The starting design was a 64-residue helical minibinder set against a nuclear transport factor 2 family protein from Actinomycetota.

Target sequence: MGLRSLIESYNEAWNRQDLDAVASMHTDDIVFHNWTAGERVEGAGAVRAHIGRIFENWPTLRFTGRSLRIGDDFVVSEWTAHATRDGQSVEWDGIDVFPIRNGKIARKDVYSSSHAPRTDRSPRA

Starting binder sequence: SVEEYEREYLEQGGATSPLGRRLYIANQALRDLAPFPERAELRRVIEEYRAEVLAEIAEARRRR

Backbone model:
């Protein structure tokens, strides 16, 4: 499976909120770092738990892909996130940078936009 | 607070438009990559993304 197909499958798994599928694509030493939120989580177990909390806090969270840019050993995935919270639709934009090692995701580095209205600061996907 | 986050976002050159938000994202990623010269290919890919966003901004201005 090439890098494009890997990230397409990963993003599909996020949109199904299939935590097992998502976690199966991570290296054991994955780092999930949301640079915009200032949140960094290390290790497959901790990252799986962190993503599980995102799905619990954002059960309607879905992503629309805008572009994928493929490097030799990384992918840059541009997206728009959509969710409903407290009866209100919210959207934000972002990119994920995915270093890939041995066919698995070694890092997920997130850079996202501000979006309003918001009532608190939540983890971003 | 949300107010503090919004103020910081705007002070850092953030924008409320879809194209402005994408430019802000590209600029933040490039800023964070600056200390890592070994990631030159990644930097170049994100610079190309930024250039495409700027071209879209220019196109939108021509269509007004």
């Amino acid at each position: 499976m090439g890098l494009r197909s890997l990230i397409e499958s990963y993003n599909e798994a996020w949109n199904r909120q299939d935590l097992d599928a998502v976690a199966s694509m991570h290296t054991d030493d994955i780092v999930f770092h949301n640079w915009t939120a200032g949140e960094r989580v290390e290790g497959a177990g901790a990252v799986r738990a962190h993503i599980g909390r995102i799905f619990e806090n954002w059960p309607t969270l879905r992503f629309t892909g805008r572009s994928l840019r493929i490097g030799d050993d990384f992918v840059v995935s541009e997206w728009t996130a959509h969710a409903t919270r407290d009866g209100q639709s919210v959207e934000w934009d972002g990119i994920d940078v995915f270093p890939i090692r041995n066919g698995k995701i070694a890092r997920k580095d997130v850079y996202s936009s501000s979006h309003a209205p918001r009532t608190d600061r939540s983890p971003r996907a | 607070s949300v107010e503090e986050y919004e103020r910081e976002y705007l002070e850092q050159g953030g924008a409320t438009s879809p194209l402005g938000r994408r430019l802000y994202i590209a600029n933040q990623a490039l800023r964070d990559l600056a200390p890592f010269p070994e990631r030159a290919e990644l930097r170049r890919v994100i610079e190309e993304y930024r250039a495409e966003v700027l071209a879209e901004i220019a196109e939108a201005r021509r269509r007004r």

All structures and effects described here were computed, and none was measured in an experiment.

The binder laid its second and third helices across the target's strands and adjoining loops. On helix 2, I25 rested against the target's D93 to I95 and Y111 to S113, while A29 and D32 met the target's Y111. The binder's R21 and R22 formed salt bridges with the target's D93 and E78, respectively. On helix 3, L42 and V45 covered the hydrophobic surface around the target's F74, Y49 hydrogen-bonded to the target's E78, and E52 paired with the target's R69.

## Design 1: I25L/D32M

The predicted effect of I25L/D32M on binding, judged against the starting design, was a large reduction. The binder's I25 had fitted between the target segments carrying I95 and Y111, and its D32 had leaned on the target's W35 and Y111. The variant could not be placed reliably, so its contacts were unknown. Leucine's different branching or methionine's length may have spoiled the fit, but neither change was isolated. The starting design remained the incumbent.

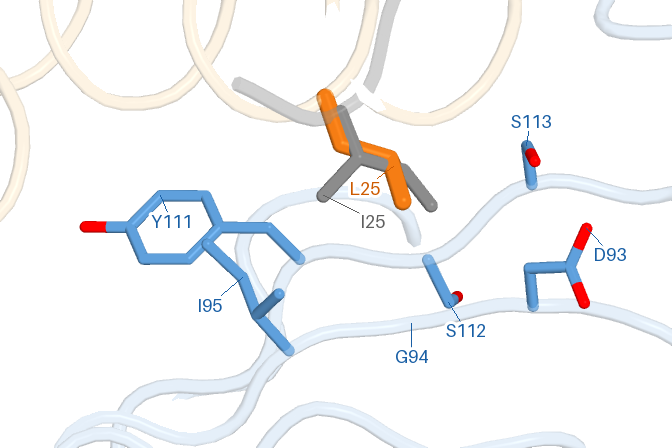
I25L beside the target's D93 to I95 and Y111 to S113, with the old side chain in gray, the new one in orange and target residues in blue. In every panel, a dashed line is a polar contact in that particular model; only those that persist from model to model count as bonds in the text.

## Design 2: L42D/E52D

With L42D/E52D in place, the binder was predicted to underperform the incumbent. Its L42 had covered the target's F74 and V97, whereas aspartate gave up that contact and sat near the target's like-charged D109 in a shifted pose. The binder's D52 kept the salt bridge to the target's R69. That made position 42 the likelier cause, and neither change was kept.

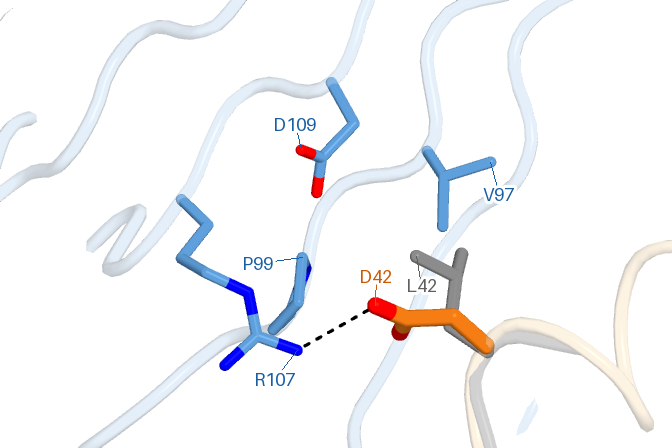
L42D with the target's V97, P99, R107 and D109, the old binder superimposed on the new pose.

## Design 3: Y5E/R21K

Carrying Y5E/R21K, the binder was expected to bind about as well as the incumbent. Binder position 5 made no lasting target contact in either form. Lysine at 21 still touched the target's S113 but lost the salt bridge to its D93. The pose moved, and the binder's R22 lost its bridge to the target's E78 as well, suggesting that these pairings were dispensable. The incumbent stayed.

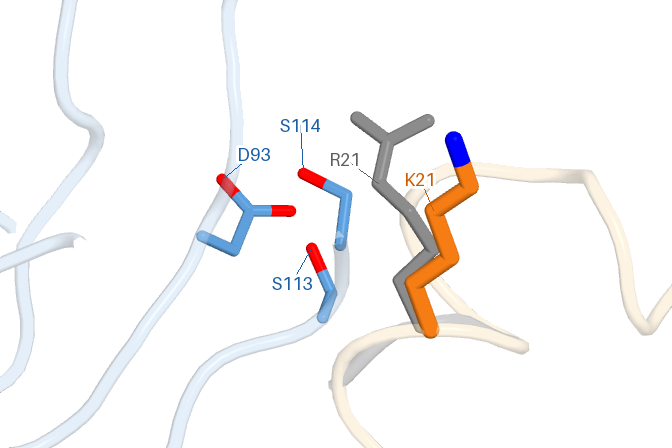
R21K near the target's D93, S113 and S114.

## Design 4: Y49D

Y49D yielded a binder modelled to grip the target far less firmly than the incumbent. The tyrosine had lain against the target's R69, E78 and I95, with a hydrogen bond to E78. No dependable pose emerged for the variant. A short acid would plausibly leave that surface uncovered and bring negative charge toward the target's E78. The change was dropped.

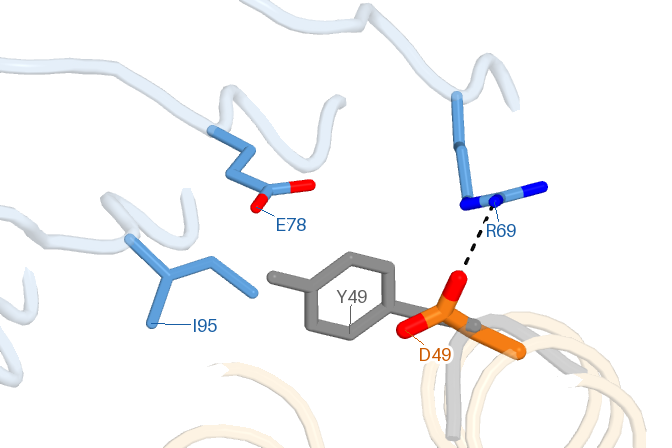
Y49D with the target's R69, E78 and I95.

## Design 5: R21I/F36V

Under R21I/F36V, the computed interface became neither noticeably stronger nor weaker. Isoleucine at binder position 21 replaced the salt bridge to the target's D93 with simple contact, while binder position 36, in a loop, had no steady partner before or after. Again, the charge pairing at 21 appeared to matter little. Neither change was carried forward.

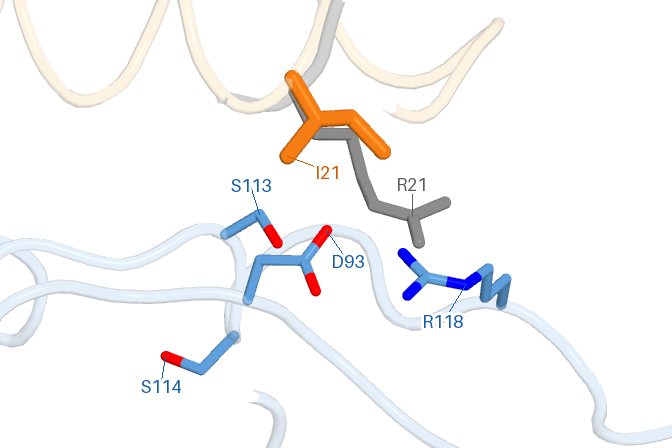
R21I among the target's D93, S113, S114 and R118.

## Design 6: Y24Q/V45T

As a variant of the incumbent, Y24Q/V45T was predicted to be a stronger binder. Its Y24 had only grazed the target's S112, and glutamine made no lasting contact. Threonine at 45 stayed against the target's R69 and F74 but left its V76. The pose shifted, and the binder's R21 lost its bridge to the target's D93.

Threonine is close to valine in size and might suit the polar edge beside an arginine, but the contacts did not explain the gain or show which change supplied it. This design became the incumbent.

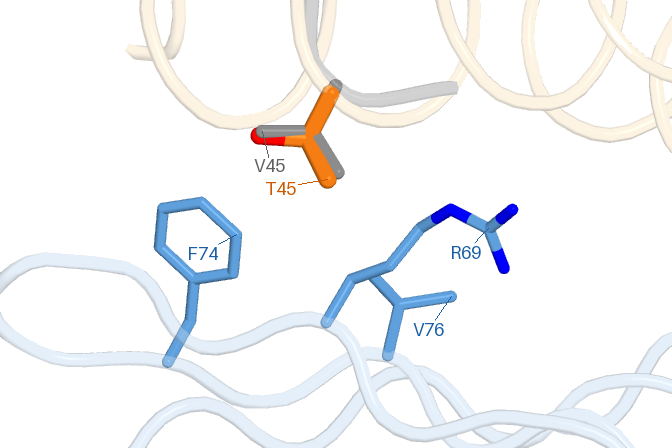
V45T against the target's R69, F74 and V76.

## Design 7: D32T

The computed effect of D32T on binding, judged against the new incumbent, was an improvement. Like the aspartate in that design, threonine touched the target's W35 and Y111 and hydrogen-bonded to Y111. Nearby, the binder's Q28 gained a hydrogen bond to the target's T36. A small neutral side chain probably cost less to tuck against aromatic rings than a charged one. D32T was carried forward along with Y24Q/V45T.

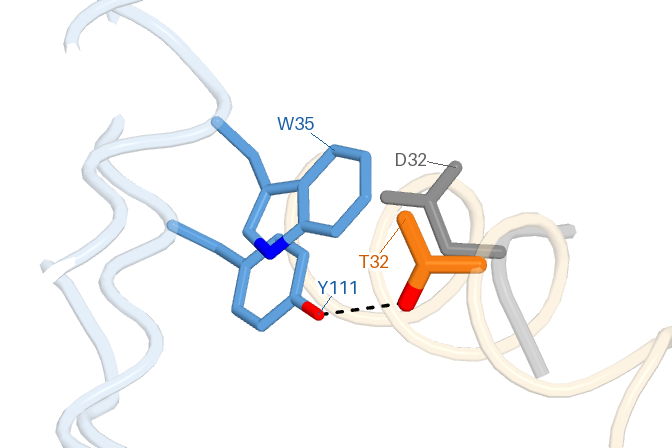
D32T beside the target's W35 and Y111.

## Design 8: R21I/Y49R

With R21I/Y49R in place, the binder was predicted to fall far short of the incumbent. Isoleucine at 21 kept contact with the target's S113 and reached its H115. Arginine at 49 formed a salt bridge with the target's E78, but lost the target's I95 and came close to its positively charged R66 and R69. Since R21I had been tolerated in an earlier pair, repulsion and lost packing at 49 were the likelier causes. Both changes were dropped.

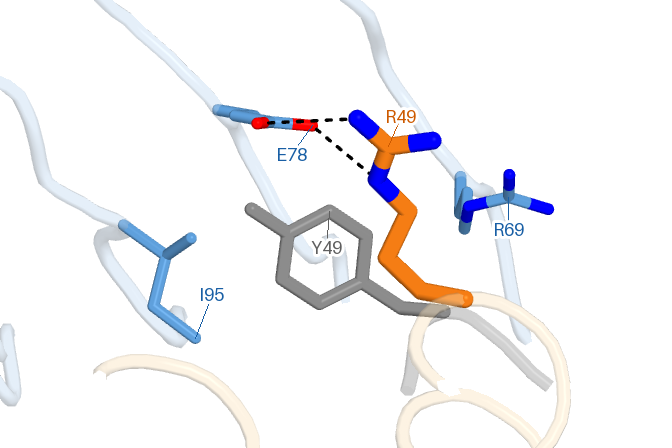
Y49R with the target's R69, E78 and I95.

## Design 9: P18I/Q28V

Carrying P18I/Q28V, the binder was modelled to bind much like the incumbent. Binder position 18 only brushed the target's D93 in either form. Valine at 28 stayed on the target's Y111 and gave up the hydrogen bond to its T36, while the binder's R22 gained contact with the target's D93. The lost bond therefore seemed inessential. The incumbent was retained.

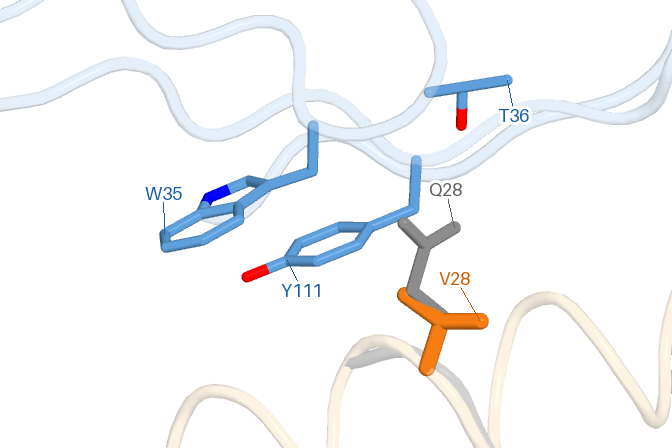
Q28V near the target's W35, T36 and Y111.

## Design 10: Q28M/E52R

Q28M/E52R yielded a binder expected to hold the target less firmly than the incumbent. Methionine at 28 remained on the target's Y111 and traded the hydrogen bond with its T36 for contact with its W35. At binder position 52, a salt bridge to the target's R69 gave way to neighbouring positive charges. That reversal was the more plausible cause, although it was not tested alone. Neither change was kept.

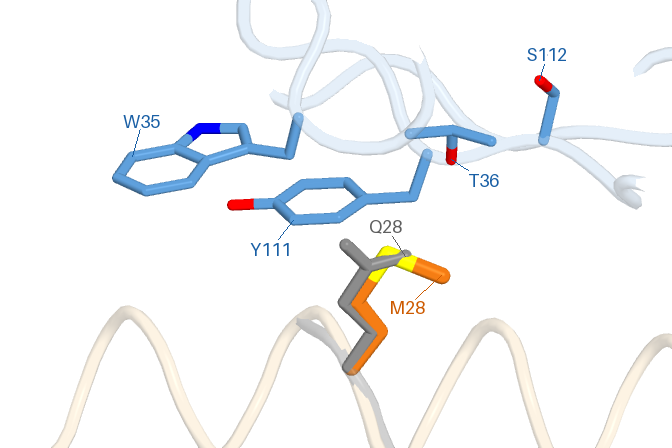
Q28M with the target's W35, T36, Y111 and S112.

## Design 11: R22Q

Under R22Q, the predicted interface became much weaker. In the incumbent, the binder's R22 lay against the target's R66 despite their like charges, whereas glutamine only skimmed the target's R66 and E78. Removing an apparent repulsion thus did not help. The arginine may have offered both reach and a favourable charge near the target's acidic E78 and D93, though the incumbent showed no salt bridge there. Arginine stayed.

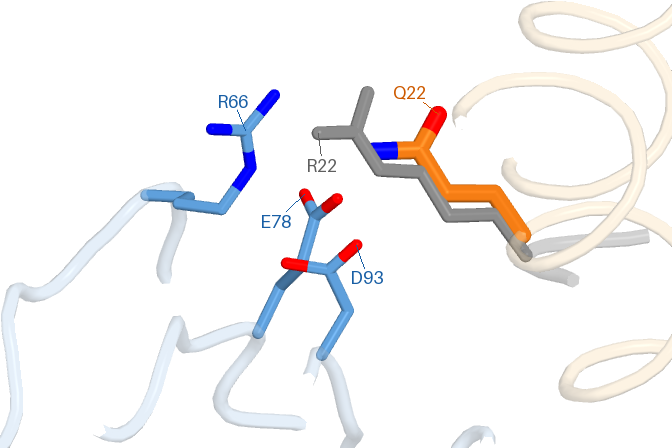
R22Q among the target's R66, E78 and D93.

## Design 12: Q28F/Y49L

As a variant of the incumbent, Q28F/Y49L was computed to be about equally effective at binding. Phenylalanine at 28 met the target's W35 and Y111, without the hydrogen bond to its T36. Leucine at 49 still touched the target's R69 and E78, but lost the hydrogen bond and the contact with the target's I95. Uncharged bulk may have mattered more at 49 than the hydroxyl, although a gain at 28 could have masked a loss. The incumbent stood.

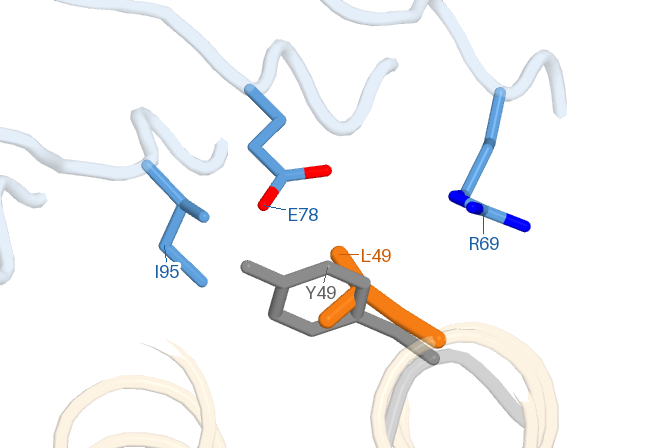
Y49L beside the target's R69, E78 and I95.

## Design 13: R22E/I46V

The modelled effect of R22E/I46V on binding, relative to the incumbent, was a large reduction. The binder's R22 had rested on the target's R66, while its I46 had only lightly touched the target's V76 and V97. The variant had no trustworthy placement. Given the R22Q result, losing the arginine was the likelier explanation, perhaps compounded by an acid near the target's E78 and D93. Both changes were discarded.

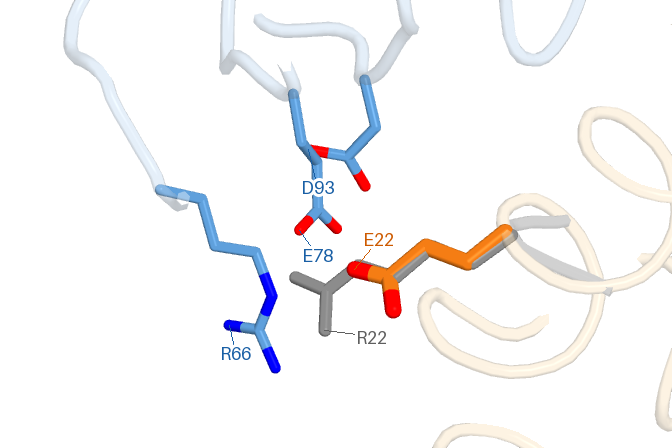
R22E with the target's R66, E78 and D93, the variant superimposed on the earlier design's pose.

## Design 14: T45F

With T45F in place, the binder was predicted to underperform the incumbent. Phenylalanine kept threonine's contacts with the target's R69 and F74 and extended to its I70 and G71. However, the binder's E41 lost its hold on the target's G71 and D72, including a backbone hydrogen bond. The ring may have crowded this loop, so that touching more residues did not mean a better fit. Threonine was retained.

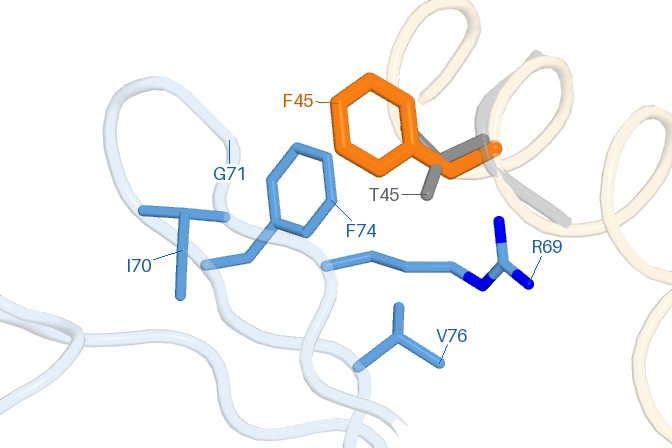
T45F against the target's R69, I70, G71, F74 and V76.

## Design 15: A29I/E56A

Carrying A29I/E56A, the binder was expected to bind better than the incumbent. Its A29 had touched only the target's Y111, but isoleucine also reached the target's I95 and V97. The binder's I46 settled against the target's V76, and binder position 56 had no steady contact in either form. Fuller coverage of the hydrophobic strand surface was the likely reason, although E56A could have contributed indirectly. Both changes joined the incumbent.

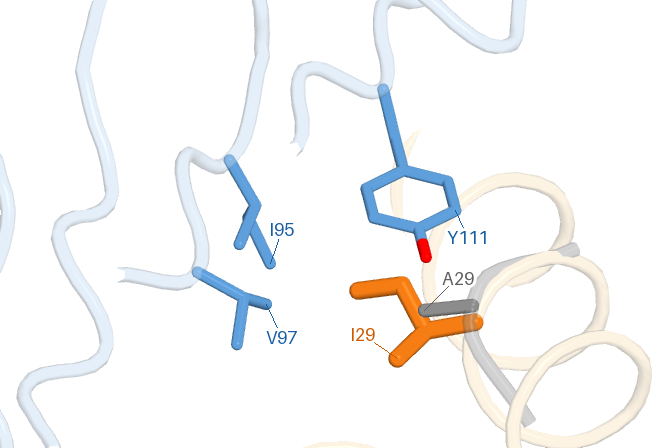
A29I with the target's I95, V97 and Y111.

## Design 16: L42V

L42V yielded a binder predicted to grip the target about as firmly as the new incumbent. Valine kept contact with the target's F74 but no longer reached its V97, which the binder's I29 also lost. Together with the earlier aspartate variant, this suggested that hydrophobic character mattered more at 42 than exact length. Leucine stayed.

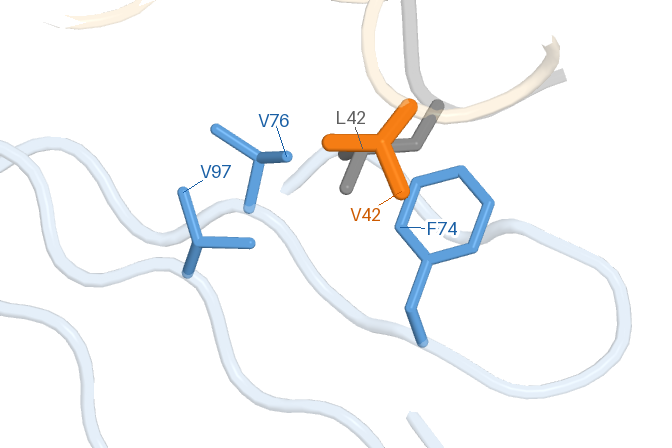
L42V near the target's F74, V76 and V97.

## Design 17: E41D

Under E41D, the modelled interface stayed about as strong as the incumbent's. The binder's E41 had touched the target's G71 and F74 and hydrogen-bonded to the backbone of its D72. The shorter aspartate kept only the F74 contact and sat near the like-charged D72. The backbone bond appeared to contribute little by itself, and the change was not adopted.

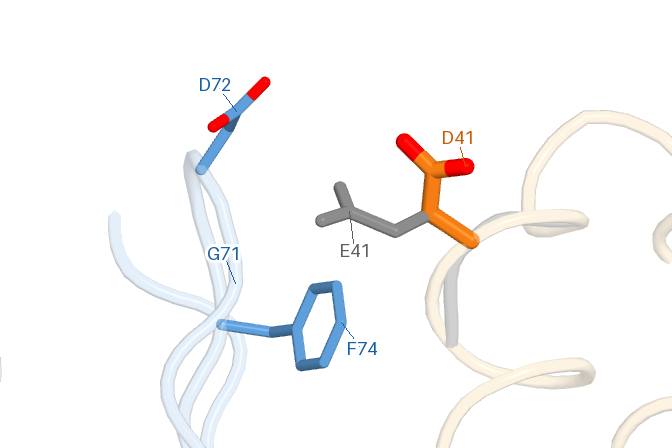
E41D beside the target's G71, D72 and F74.

## The resulting binder

The best design overall was design 15, which carried Y24Q/A29I/D32T/V45T/E56A relative to the start. It was predicted to bind far better than the starting design, and its interface was modelled with confidence.

Final binder sequence: SVEEYEREYLEQGGATSPLGRRLQIANQILRTLAPFPERAELRRTIEEYRAEVLAAIAEARRRR

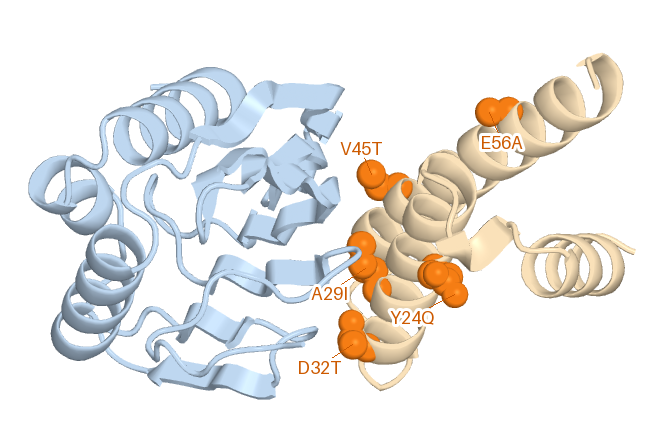
The whole final complex, with the target in pale blue, the binder in pale orange and the side chains that differ from the start as orange spheres.

## What this target wants from a binder

On binder helix 2, the predictions favoured isoleucine at 25 and 29, covering the target surface around I95, V97 and Y111, although neither position was changed alone. Single changes supported a small, neutral threonine at 32 against the target's W35 and Y111, and arginine at 22, which lay on the target's R66 and bridged to its D93 in the final model.

On binder helix 3, they favoured a hydrophobic residue at 42 and a compact one such as threonine at 45, both against the target's F74. A bulky uncharged residue suited 49, and an acid at 52 complemented the target's R69. Binder positions 21, 28 and 41 tolerated the loss of their salt bridge or hydrogen bond.

The predictions argued most directly against glutamine at binder position 22, aspartate at 49 and a large ring at 45. Paired changes also cautioned against acids at 22 or 42, arginine at 49 or 52, and the I25L/D32M combination.